A protein surface that mixes long, charged side chains with exposed aliphatic ones poses a chemical problem: a binder must cover the nonpolar patches without stranding polar groups away from water. The surface here belonged to a cyanobacterial (Cyanophyceae) DUF4168 domain-containing protein, and the binder was a nanobody. All structures and binding outcomes came from computer models, and none was measured.

Target sequence: MTKYFSQLTLLGYFILTLLPSLPVHAQAVQFSDDQIRRYAGAASAIEKKREEVWRRARSYEGWTSLKSKADTQGVTVCGLKKSEQPPVIQSLCGELFEFSEQEIRRNGFSTNRDFNQITQAQQQNNQLQRRIQVEIIEQNKLK

Starting nanobody: DVQLVESGGGLVQPGGSLRLSCAASESISGFSMMAWYRQGPGEQRELVAVIISGDLTYYADSVKGRFTISRDNAKNMVYLLMSNLRPEDTAVYYCNRFGLEPWGQGTQVTVSS

Residues were numbered sequentially along each chain, rather than by an antibody convention. Each variant was built from and compared with the incumbent, the best design so far. The starting nanobody had no reliably modeled binding position.

Mutating F to Y at position 98, in the binder's CDR3, was predicted to destabilize the complex. Neither version docked convincingly, so no contact could explain the cost of the added hydroxyl. The starting design remained the incumbent.

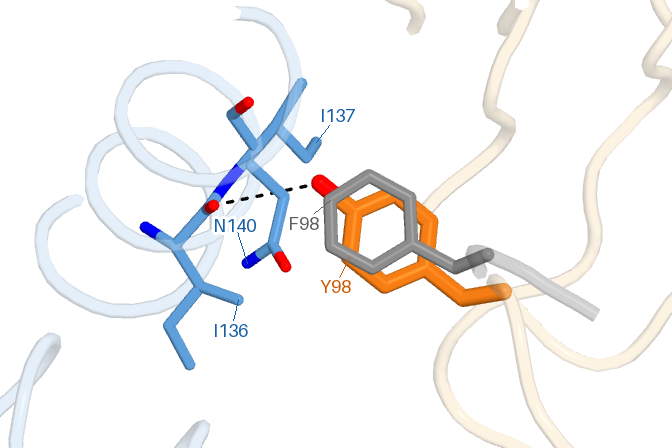
F to Y at binder position 98, with the old side chain gray, the new one orange, and target I136, I137 and N140 blue. The close-ups each come from a single predicted structure, whose polar contacts are dashed; the description keeps to bonds found in a majority of the models.

I to L at position 52, in CDR2, made essentially no difference to the prediction. Exchanging these isomers left the binding position unresolved, and the mutation was set aside.

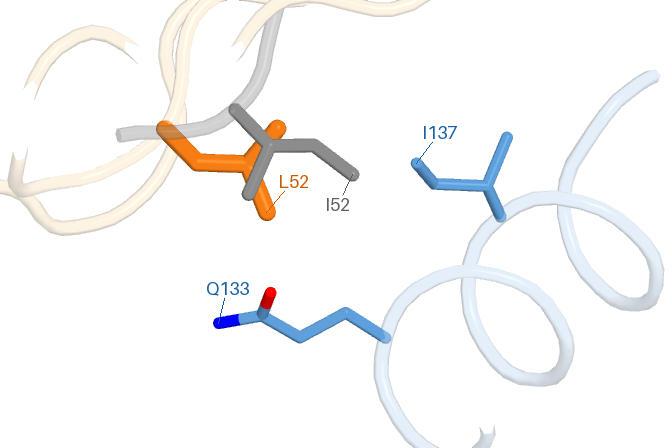
I to L at binder position 52, with target Q133 and I137.

G to L at position 99, in CDR3, was favored by the calculation. A defined complex now emerged, with the leucine resting against target K48 and N140. Leucine probably supplied nonpolar surface that glycine lacked, suited to the hydrocarbon stem of the lysine, and may also have restrained the loop. This variant became the incumbent.

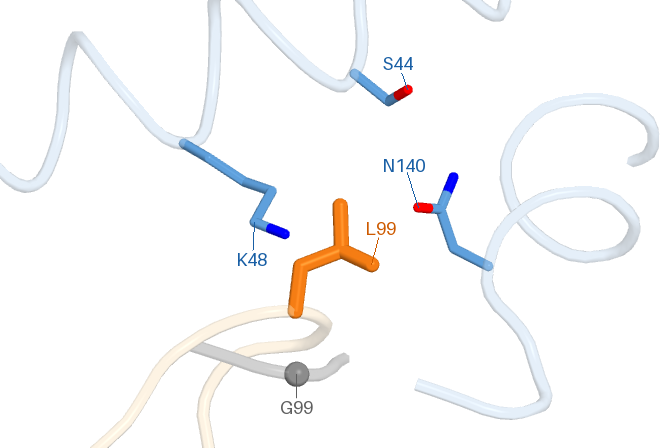
G to L at binder position 99, with target S44, K48 and N140.

For L to H at position 99, the predicted effect was negative. The contacts with target K48 and N140 disappeared along with any dependable docking. A flat, polar ring was apparently a poor substitute for an aliphatic side chain, and leucine stayed.

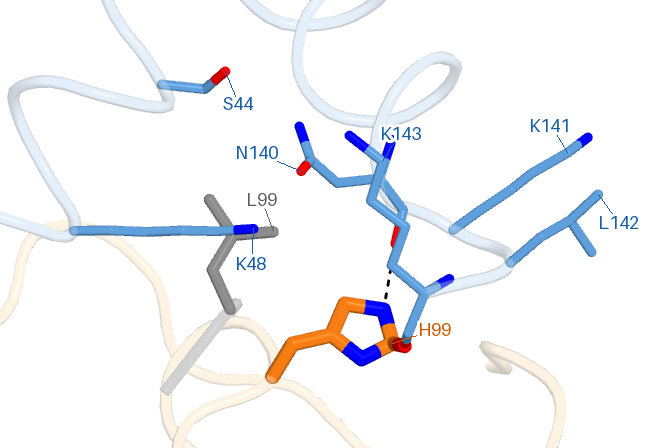
L to H at binder position 99, with target S44, K48, N140, K141, L142 and K143.

Combining G to D at position 30, V to S at 50 and I to G at 52 was predicted to destabilize the complex greatly. G30, in CDR1, had made no lasting contact, but in CDR2, V50 had lain against target I137, and I52 against Q133 and I137. The variant had no settled position and was discarded. Stripping nonpolar cover from I137 was a plausible cause, although the mutations were not separated.

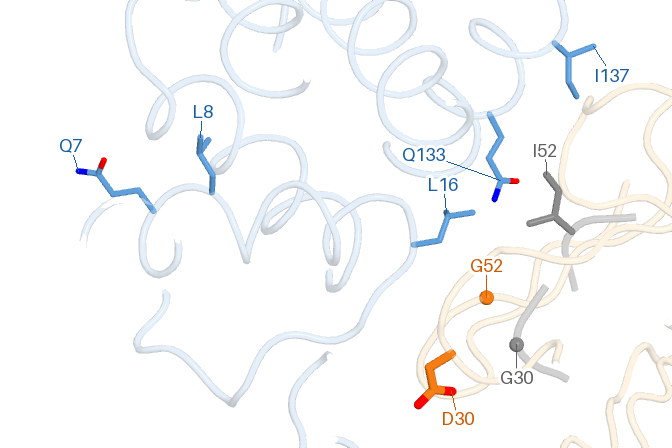
G to D at binder position 30 and I to G at 52, with target Q7, L8, L16, Q133 and I137.

The calculation strongly disfavored V to F at position 50 together with L to R at 100 and P to Y at 102. Previously, V50 had met target I137, while in CDR3, L100 had leaned on E51 and P102 had grazed R55. With larger side chains throughout, no convincing complex formed. Crowding may have outweighed any attraction between arginine and E51, and the incumbent stood.

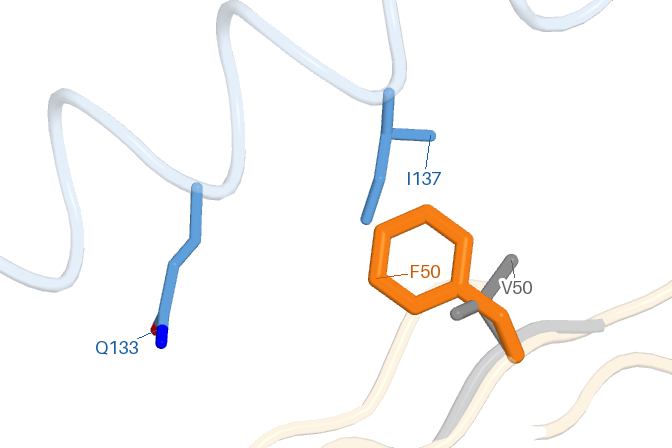
V to F at binder position 50, overlaid on the earlier design's pose, with target Q133 and I137.

G to S at position 30 was predicted to stabilize the complex and was carried forward. The binder shifted on the target, yet neither residue touched it consistently. Serine might have restricted the flexibility of CDR1, but the contacts did not explain the gain.

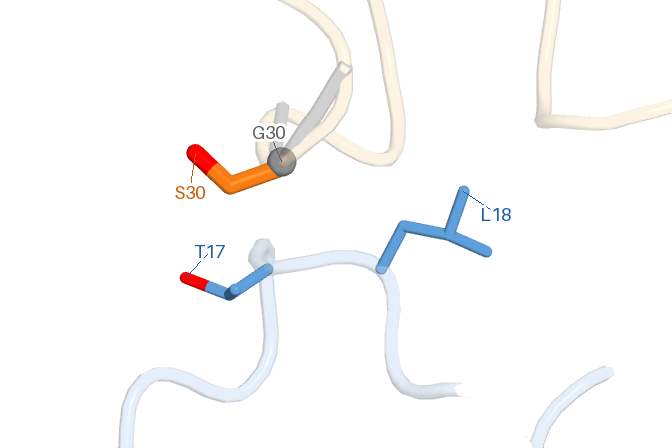
G to S at binder position 30, with the old binder overlaid on the new pose and target T17 and L18 drawn.

V to L at position 50, Y to R at 58 and L to V at 99 had a large negative predicted effect. V50 and Y58 of CDR2 had shared target I137, with Y58 also reaching K141, and L99 had met K48 and N140. The variant no longer docked reliably and was dropped. Arginine may have been repelled by K141, or the aliphatic replacements may have fitted poorly.

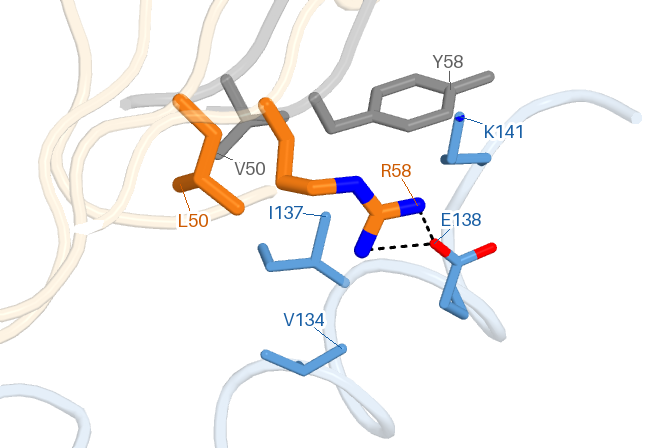
Y to R at binder position 58 and V to L at 50, with target V134, I137, E138 and K141.

L to P at position 56, in CDR2, left the prediction about level. Proline gave up leucine's contact with target R130, while the neighboring binder residue T57 gained one with I137. These changes may have offset each other, and the incumbent kept its leucine.

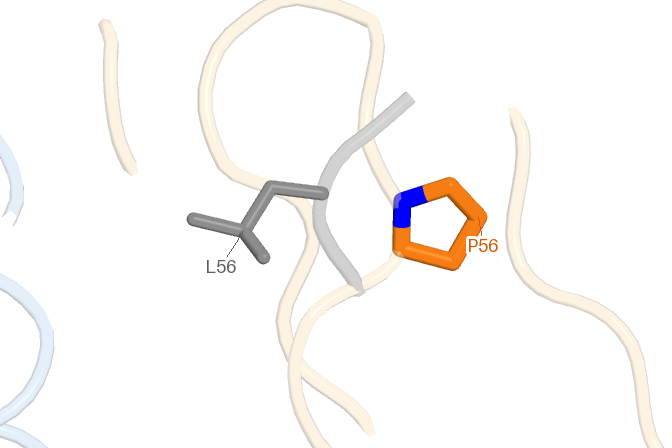
L to P at binder position 56, with the old binder overlaid on the new pose and no target residue near enough to draw.

I to L at position 52, F to I at 98 and L to S at 100 were together favored by the calculation, giving a new incumbent. In a shifted complex, L52 kept target Q133 but released I137. I98 preserved the phenylalanine's contacts with I137 and N140 and added a backbone hydrogen bond to K143. S100 replaced leucine's packing against E51 with a hydrogen bond, a natural pairing of hydroxyl and carboxylate, and also made a backbone hydrogen bond to K143.

Elsewhere in the binder, Y37 hydrogen-bonded to the backbone of target N140 and lay against K143, Q44 reached L142, and M33 left Q133. Better engagement of the target's C-terminal tail probably helped, but no single mutation could be credited.

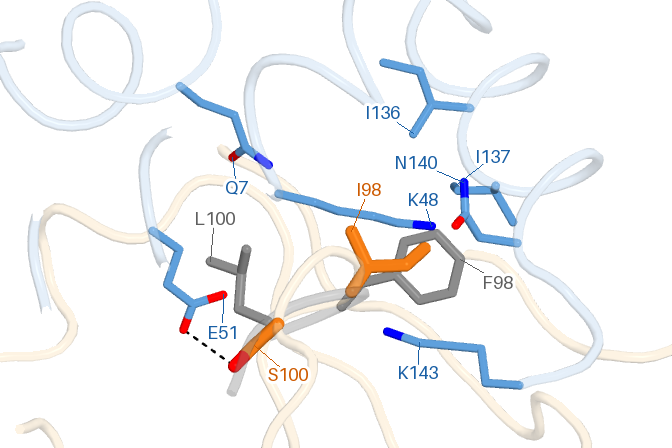
F to I at binder position 98 and L to S at 100, with target Q7, K48, E51, I136, I137, N140 and K143.

S to T at position 32, V to L at 50 and G to Y at 54 were predicted to destabilize the complex severely. Of the original residues, only V50 had steadily touched the target, at I137, and the variant lacked a credible binding position. Leucine might have been too long there, although tyrosine in place of glycine could also have distorted CDR2. None was kept.

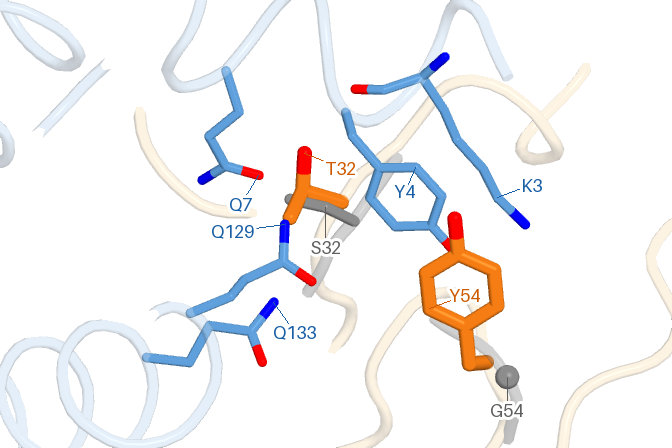
S to T at binder position 32 and G to Y at 54, overlaid on the earlier design's pose, with target K3, Y4, Q7, Q129 and Q133.

The predicted effect of V to Y at position 50, S to D at 53 and E to R at 101 was sharply negative. Beyond the contact of V50 with target I137, S53 had brushed Q133, and E101 had brushed K48 and E51. No dependable complex remained, so the incumbent stayed. Bulk beside I137 and a positive charge near K48 were both possible causes.

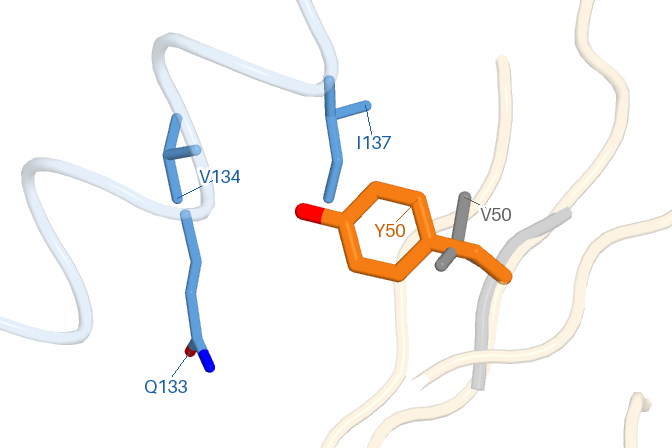
V to Y at binder position 50, overlaid on the earlier design's pose, with target Q133, V134 and I137.

F to I at position 31, L to P at 56 and P to V at 102 were roughly neutral in the calculation. Position 31, in CDR1, still made no steady contact, P56 lost target R130, and valine took over proline's contact with R55. Binder M33 regained Q133 and E101 settled against K48, perhaps balancing the loss. The incumbent was unchanged.

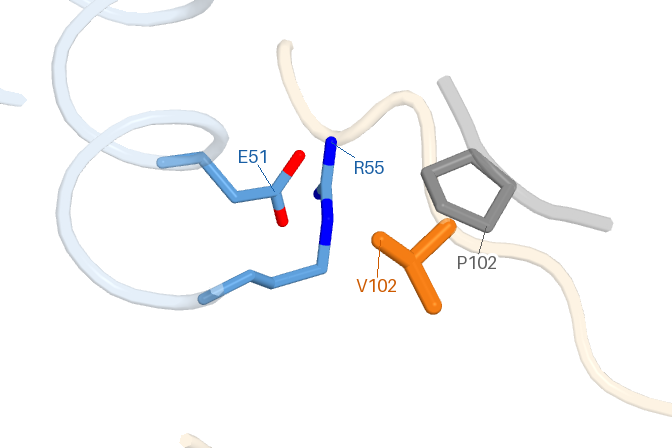
P to V at binder position 102, with target E51 and R55.

On its own, P to V at position 102 was disfavored by the calculation. Proline had rested on target R55, whereas valine only skimmed E51 and R55. As the binder moved, M33 gained Q133 and L52 gained I137, but Y37 lost its hydrogen bond to N140, Q44 left L142, and I98 left I137. Proline may have helped hold CDR3 in place, and it was retained.

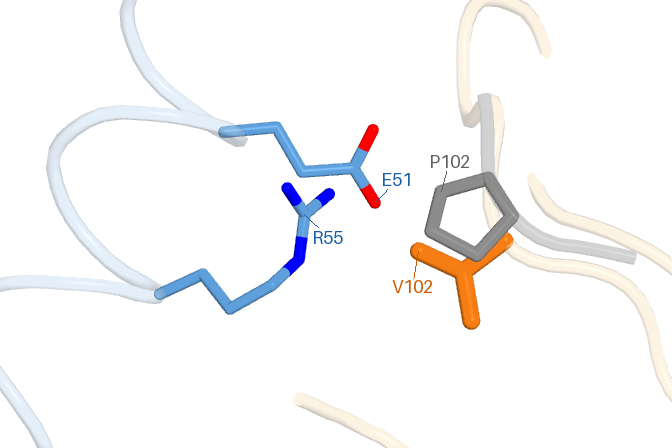
P to V at binder position 102, with target E51 and R55.

F to I at position 31, Y to M at 58 and P to V at 102 were predicted to stabilize the complex, and all were adopted. Position 31 again had no steady contact. Y58 had lain against target I137 and K141 and hydrogen-bonded to E138 and K141, whereas M58 covered V134 and I137. Position 102 moved from R55 to E51. Binder M33 gained Q133 and E101 gained K48, while Q44 lost L142 and L99 lost K48.

Flexible, nonpolar methionine plausibly suited the aliphatic patch well enough to offset the lost hydrogen bonds. It was never tested alone, however, and the contrast with V102 by itself showed how much a mutation's background could matter.

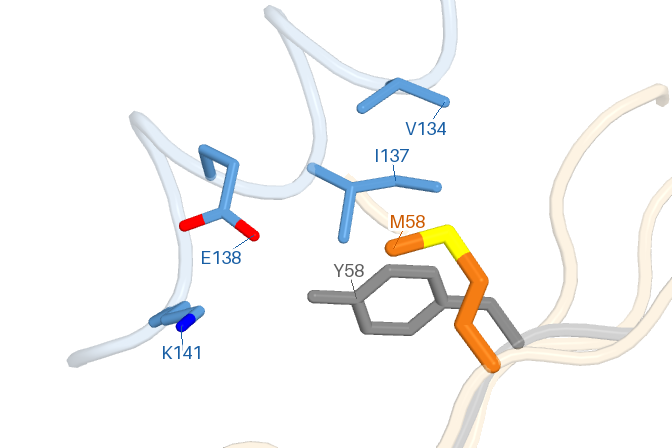
Y to M at binder position 58, with target V134, I137, E138 and K141.

This variant was the best overall, predicted to be far better than the start, with moderate confidence in its modeled interface.

Final nanobody: DVQLVESGGGLVQPGGSLRLSCAASESISSISMMAWYRQGPGEQRELVAVILSGDLTMYADSVKGRFTISRDNAKNMVYLLMSNLRPEDTAVYYCNRILSEVWGQGTQVTVSS

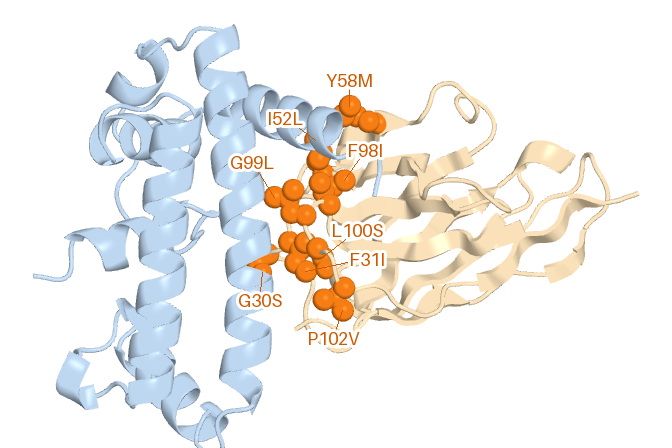
The final complex, with the target pale blue, the binder pale orange, and side chains that differ from the start as orange spheres.

Taken together, the predictions favored nonpolar cover for target I137 and its neighbors Q133 and V134, supplied by binder M33, V50, L52, M58 and I98. They preferred leucine to glycine or histidine at position 99, which finally lay against target S44, E47 and I136. Around this core, the favored design matched charges and hydrogen bonds: binder R97 formed a salt bridge and S100 a hydrogen bond with target E51, and binder D1 paired with R58. The target's K141 to K143 tail was held by backbone hydrogen bonds from binder R45, L47, I98 and S100, with Y37 and W103 alongside K143.

The calculations argued against tyrosine at binder position 98, histidine at 99 and valine alone at 102. Every variant that replaced V50 or introduced arginine near the interface also fared much worse, though always with other mutations present. The predictions therefore favored keeping a compact valine against target I137, surrounding it with aliphatic side chains, and offering hydrogen-bonding partners to E51 and the tail.